Designing a minibinder for a myosin essential light chain

A cysteine set in a helix among hydrophobic side chains marks this site on myosin-2 essential light chain isoform X2, from the soft corals Malacalcyonacea. The binder is a 68-residue protein with two helices. All structures and binding effects described here come from computer prediction, with none measured in a laboratory.

Target: MGDLSDKELTLCKDVFSLYDTTGSDKIALSSMGEALRAMRTNPTEADIQKITKDFKTNEISFDQFLPVYSSLKQHQDQLGHKGTPEGIIECFRHFDRDLNGVVSSGELRNLLTTLGEKLSDEEFDSLTSGYINNKGEVSYEDFVRGVMEM

Starting binder: SDDDDDDDEIREILIIMAQLLMSALSRKLRRLLREIRSGGSDSKEAKKQFKIYSKFFDVLSSIIEQLN

A model of the two together, with the target as the first chain:
């Protein structure tokens, strides 16, 4: 009976070690968010700030990192399996006015470059190249499946 | 605005879409990190993809915070 599998614990330690430049079993607090995201958690920036507010140093140990990861993973697991390609495609379909399997690249660009922290136009182009047809439309099924595969 | 109900529906769809994409990106980012660590022939491409998909993840996270 363990809360984490041996594979999960090994990966968690390996990821933590990538940020432990001194070999001291501690990482910079500023590296915590990136490490947590690499471990399949998706904390918001507000989540990261709330978690780091309680730490009074600029570094954390692995013993401090592991419970944070475990808590976030449990929260992720409670959100369920709606992160399948079909679920995401269903969301895109709400914007597909002709039910043709495409959405306007200009509208998608506007959403992703004006809300939140904002993608740059160059970053948007990097993400969407190869999915835009000659009418300026994004095949969102292909886009979603591409994002989800290596 | 004239159609507040439509704006609320669009907002909910965007939040759900961002949440689902973030879950998928988290899995993709973990696989890219393993590829980078293995030092395979494609590790340069994996590092490039890791950077752009990490930014995409961060943007989606911030969109959720803005729309909530």
């Amino acid at each position: 009976m363990g809360d984490l599998s041996d594979k999960e614990l090994t990966l968690c330690k390996d990821v933590f070690s990538l940020y432990d430049t001194t070999g001291s079993d501690k990482i910079a607090l500023s590296s915590m968010g990136e490490a947590l995201r690499a471990m399949r958690t998706n904390p918001t920036e507000a989540d990261i700030q709330k978690i780091t507010k309680d730490f009074k140093t600029n570094e954390i140990s692995f013993d401090q990192f592991l419970p944070v990861y475990s808590s976030l993973k449990q929260h992720q697991d409670q959100l369920g399996h709606k992160g399948t390609p079909e679920g995401i495609i269903e969301c895109f379909r709400h914007f597909d006015r002709d039910l043709n399997g495409v959405v306007s690249s200009g509208e998608l660009r506007n959403l992703l470059t004006t809300l939140g922290e904002k993608l740059s136009d160059e970053e948007f182009d990097s993400l969407t190249s190869g999915y835009i047809n000659n009418k300026g439309e994004v095949s969102y099924e292909d886009f979603v499946r591409g994002v989800m595969e290596m | 605005s004239d159609d507040d109900d439509d704006d609320d529906e669009i907002r909910e769809i965007l939040i759900i879409m961002a949440q689902l994409l973030m879950s998928a990106l988290s899995r993709k980012l973990r696989r890219l990190l393993r590829e980078i660590r293995s030092g395979g022939s494609d590790s340069k491409e994996a590092k490039k993809q890791f950077k752009i998909y990490s930014k995409f993840f961060d943007v989606l996270s911030s969109i959720i915070e803005q729309l909530n």

Mutations are always in the binder, and each variant is built on the running best, initially the starting design.

In your opinion, does S23P+F50L+I52W push predicted affinity up or down? Down, sharply, and no reliable pose emerges. Proline may disrupt the first helix, while tryptophan may crowd the second where I52 rests against target E123, S126 and L127.

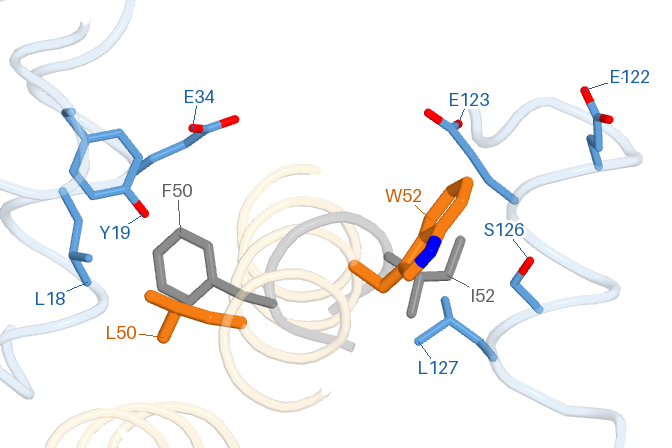
I52W and F50L with target E34, E123 and L127, showing old side chains in gray, new ones in orange and target residues in blue. Only one of the repeated predictions is pictured each time, with dashes for its possible hydrogen bonds; only those that persist from model to model count as bonds in the text.

Would you expect I10D+S26A+F50Y to loosen the modelled hold on the target? No, it tightens it, and all three are carried forward. D10 hydrogen-bonds to target H94 and touches F95, where isoleucine had no lasting contact. A26 loses serine's hydrogen bonds but stays against target R40, and Y50 only grazes the target. The new bond plausibly helps, though no mutation is tested alone.

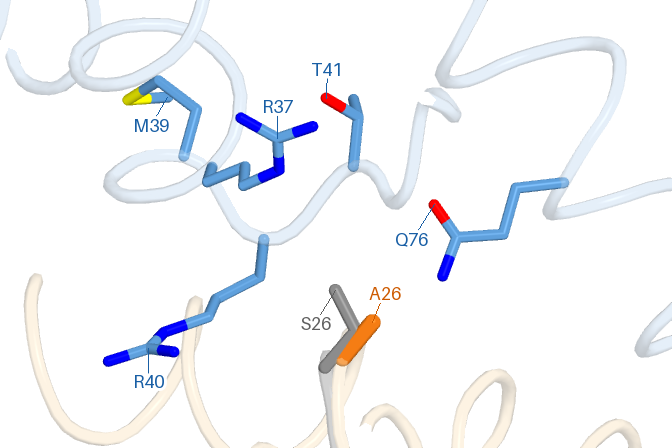
S26A with target R37, R40 and T41.

Should I expect A24L+R27G+F57Y to leave predicted binding intact, or change it? Leave it roughly intact, so the running best stays. L24 reaches beyond target M148 to I88 and V147, but Y57 loses phenylalanine's contact with target R40. R27 had little contact to give up. Gains and losses may cancel.

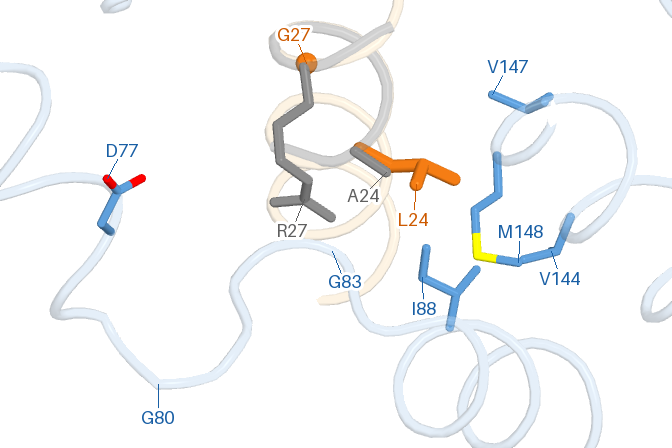
A24L and R27G with target G83, I88, V147 and M148.

Does M17Y+I52A+K55V undermine the running best's predicted binding? Yes, severely, leaving no trustworthy pose. Tyrosine may be too bulky for methionine's place against target C91 and F92. Alanine offers target L127 less surface, and valine cannot keep lysine's salt bridge to target E123.

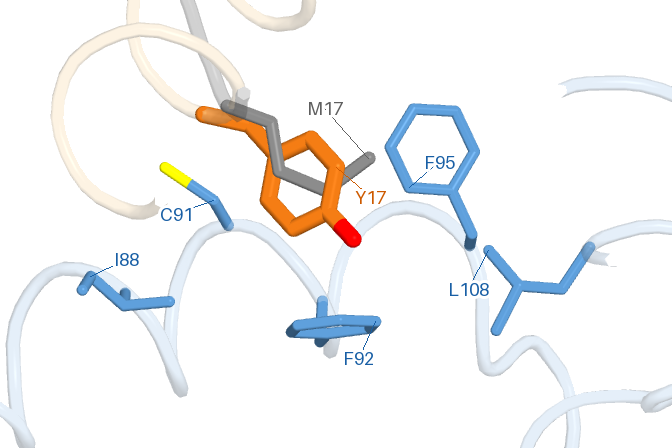
M17Y with target I88, C91, F92 and F95.

Could you tell me whether A24Y+R27E+F56H is likely to hurt the modelled interaction? Yes, badly; the binder cannot be placed with confidence. F56 sits against target L112, L127 and F143, a greasy patch that probably suits polar histidine poorly. Tyrosine could also crowd target M148.

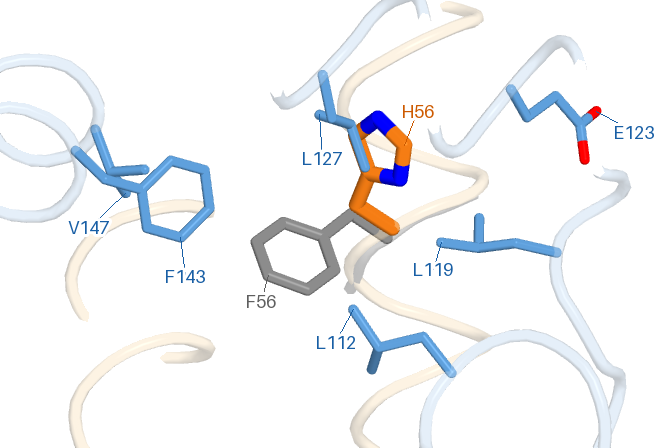
F56H, laid onto the earlier design's pose, with target L112, L127 and F143.

What is your view: does A24V+L33F+K55D move predicted affinity up or down? Down. V24 keeps the contact with target M148, and F33 settles against target L11 and V15. D55, however, replaces a salt bridge to target E123 with two neighbouring negative charges, the likeliest cost.

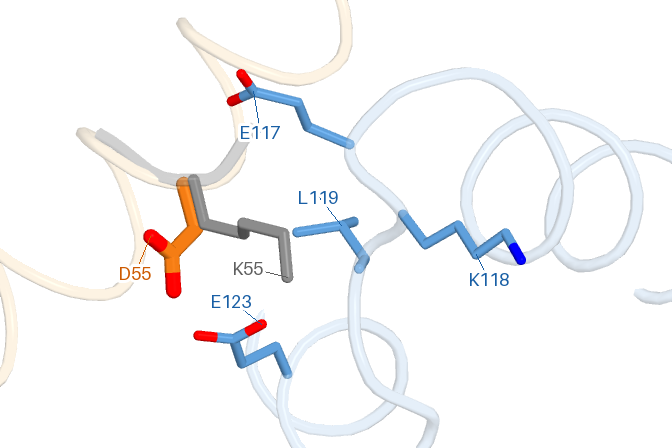
K55D with target K118, L119 and E123.

Would you expect F57D+L60V to loosen the computed grip? Yes, greatly. Position 57 loses its contact with target R40, and position 60 its faint touch on target L112. These small losses hardly explain so large a drop.

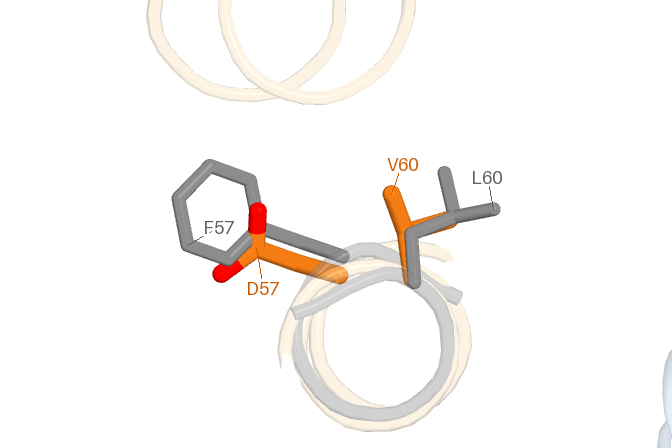
F57D and L60V, with the old binder laid onto the new pose and no target residue near enough to draw.

Should S23G+R31L leave modelled binding intact, or change it? Leave it about the same, and neither is kept. Position 23 only brushes the target before and after. L31 trades a salt bridge with target E149 for contact with M150, suggesting that this bridge is dispensable.

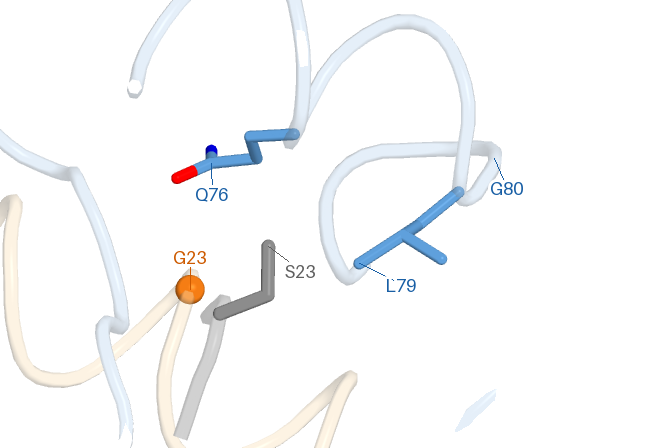
S23G with target Q76, L79 and G80.

Does L21W+A24L+I52L undermine what the running best is predicted to do well? No, it builds on it and becomes the running best. L21 touched only target I88, whereas tryptophan also reaches F92, F143, V144 and V147. L24 adds target I88, and L52 adds target S126. Filling the hydrophobic pocket with the large ring probably helps, though the three share the credit.

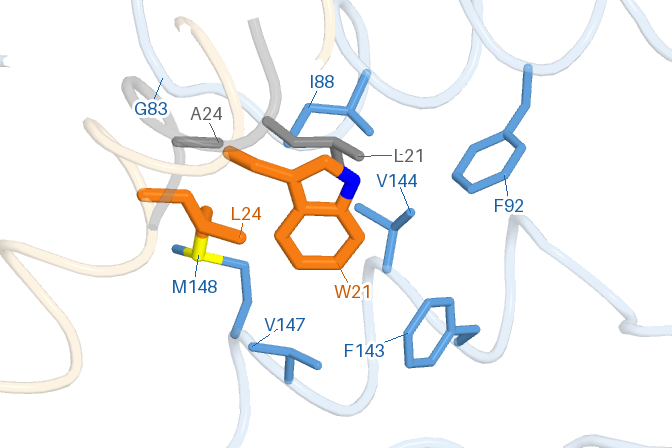
L21W and A24L with target I88, F92, F143, V144, V147 and M148.

Could you say whether Y50M+L52Y is likely to hurt the predicted interaction? Yes, very much. Y50 only skimmed the target, but L52 lay against target E123, S126 and L127, and neither replacement holds a contact. As with tryptophan earlier, a ring at 52 may not fit.

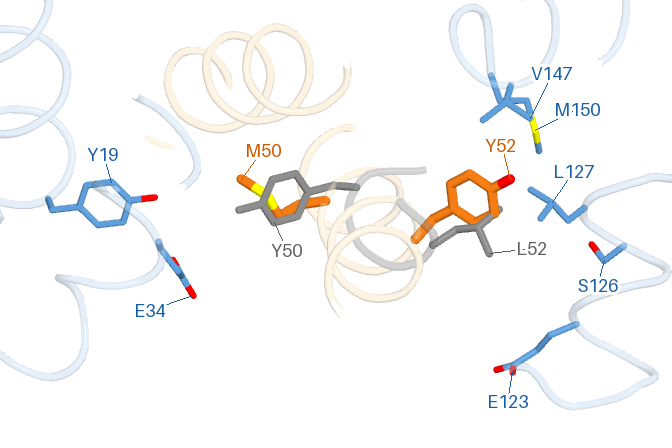
L52Y and Y50M with target Y19, E34, E123 and L127.

I'd welcome your opinion: does S23V+R27G+S62D raise or lower computed affinity? It lowers it. In the running best, S23 hydrogen-bonds to target Q76 and the G83 backbone, which valine's side chain cannot do. G27 sheds contacts with target G83 and M148, and D62 brings negative charge near target E117. Any of these could contribute.

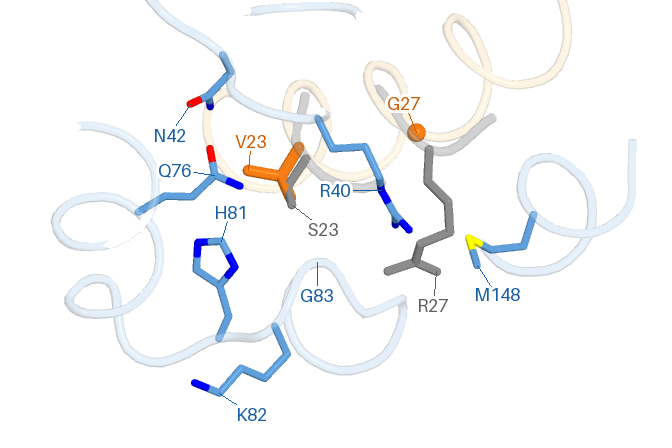
S23V and R27G with target R40, Q76, G83 and M148.

Would you expect L33V+F57Y to loosen the predicted hold? No, it tightens it, and both join the running best. V33 touches target L18 as well as Y19. Y57 stays against target R37 and adds a hydrogen bond to the P43 backbone, a plausible use for its hydroxyl. F57Y brought no net gain with its earlier partners, so context may matter.

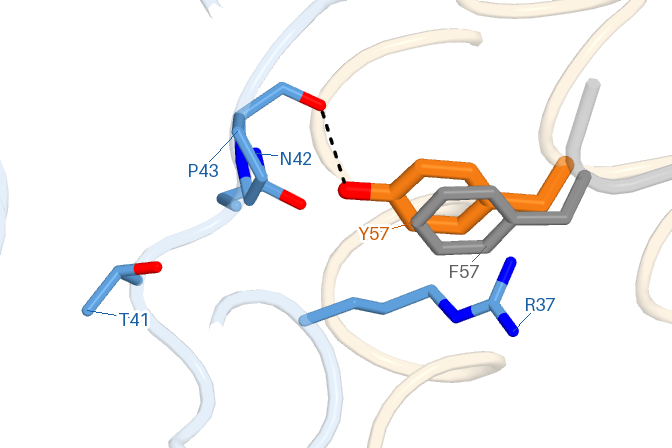
F57Y with target R37, N42 and P43.

Should I expect I13V+S23A+S62D to preserve computed binding, or change it? Change it, for the worse. V13 still meets target C91, H94 and F95, and D62 keeps serine's contacts. A23 loses hydrogen bonds to target R40, N42 and G83, perhaps the main cost, although S62D now appears in two weaker variants.

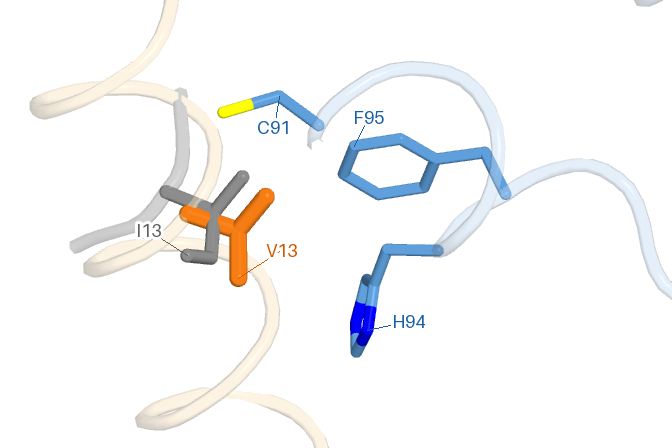
I13V with target C91, H94 and F95.

Does W21F+R27P undermine the running best's modelled binding? Yes, it does. F21 stays in the pocket, exchanging target V144 for F92, and P27 still touches target R40. The contacts explain little; a smaller ring or a proline straining the helix could be responsible.

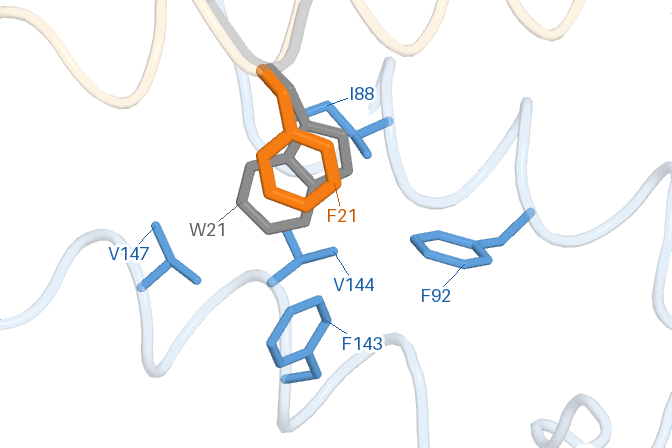
W21F with target I88, F92, F143, V144 and V147.

Could you let me know whether I16E+S43A is likely to hurt the predicted interaction? No, it probably stays the same, and the running best stands. E16 rests against target C91, which isoleucine merely grazed, and position 43 remains out of contact. Both seem peripheral.

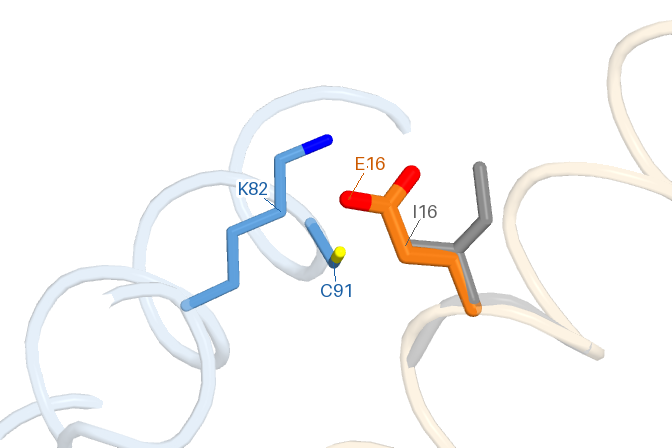
I16E with target K82 and C91.

In your view, does L29W+R30I+S62L send modelled affinity up or down? Neither direction, it seems, so none is kept. W29 adds target A38, I30 shifts from target A38 to V15, and L62 meets target L115 and K118. The new packing may just offset the hydrogen bonds that R30 and S62 made to the target's backbone.

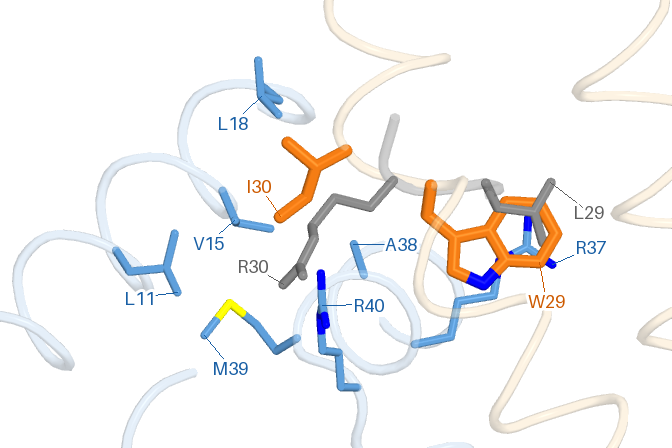
R30I and L29W with target V15, R37 and A38.

Would you expect L20V+F56L+S61V to loosen the computed hold? Yes, drastically. V20 no longer reaches target G87, L56 still touches target L112 and L127, and V61 gains target T44. Binder W21 also slips off target V144 and V147, so the smaller side chains at 20 and 56 may unsettle the hydrophobic core of the interface.

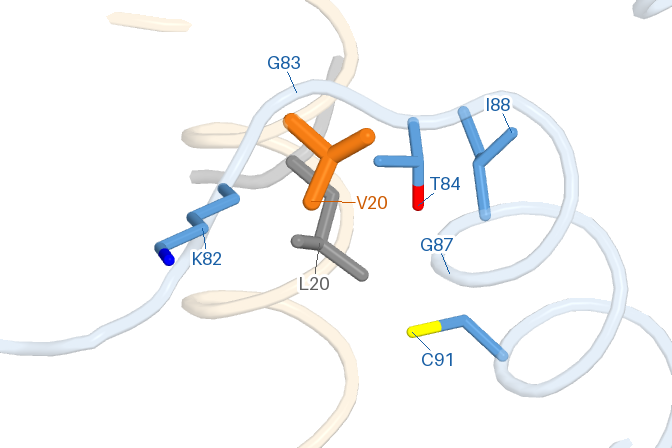
L20V with target G83, G87 and I88.

Should L14V+K28I+V59T leave predicted binding intact, or change it? Change it, for the worse. V14 keeps target F95 and adds L111, but I28 loses hydrogen bonds to the target's V147 and E149 backbone. T59 gains a bond to the target's E117 backbone while leaving K118 and L119. All three newcomers are beta-branched, which may also weaken the helices.

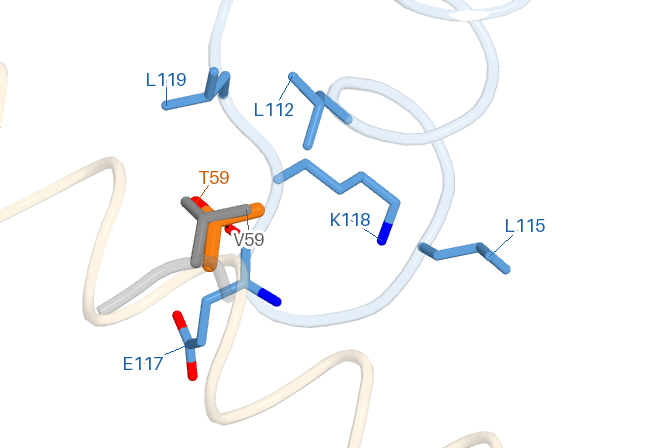
V59T with target L112, E117, K118 and L119.

The overall best design carries I10D+L21W+A24L+S26A+L33V+F50Y+I52L+F57Y. It is predicted to bind far better than the start, with a confidently modelled interface.

Final binder: SDDDDDDDEDREILIIMAQLWMSLLARKLRRLVREIRSGGSDSKEAKKQYKLYSKFYDVLSSIIEQLN

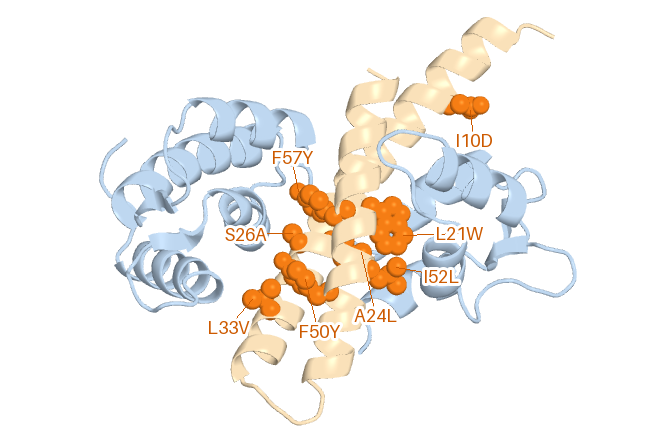
The final complex, with the target pale blue, the binder pale orange and side chains that differ from the start as orange spheres.

Although mutations always come in groups, the predictions favor a consistent hydrophobic core. On the binder's first helix, I13, M17, L20, W21 and L24 cover the target from I88 to F95 and from F143 to M148, with a large ring at 21. On the second, they favor leucine at 52 and phenylalanine at 56 against target L127, with F56 also meeting L112.

Around this core, the predictions favor polar partners: binder D10 for target H94, S23 for the target loop around R40, K55 for target E123, and Y57 for the target's P43 backbone. Binder positions 16, 31 and 43 appear tolerant. Variants are predicted to fare worse with proline in the first helix, rings or alanine at 52, smaller residues at 20 or 56, or aspartate at 55, 57 or 62.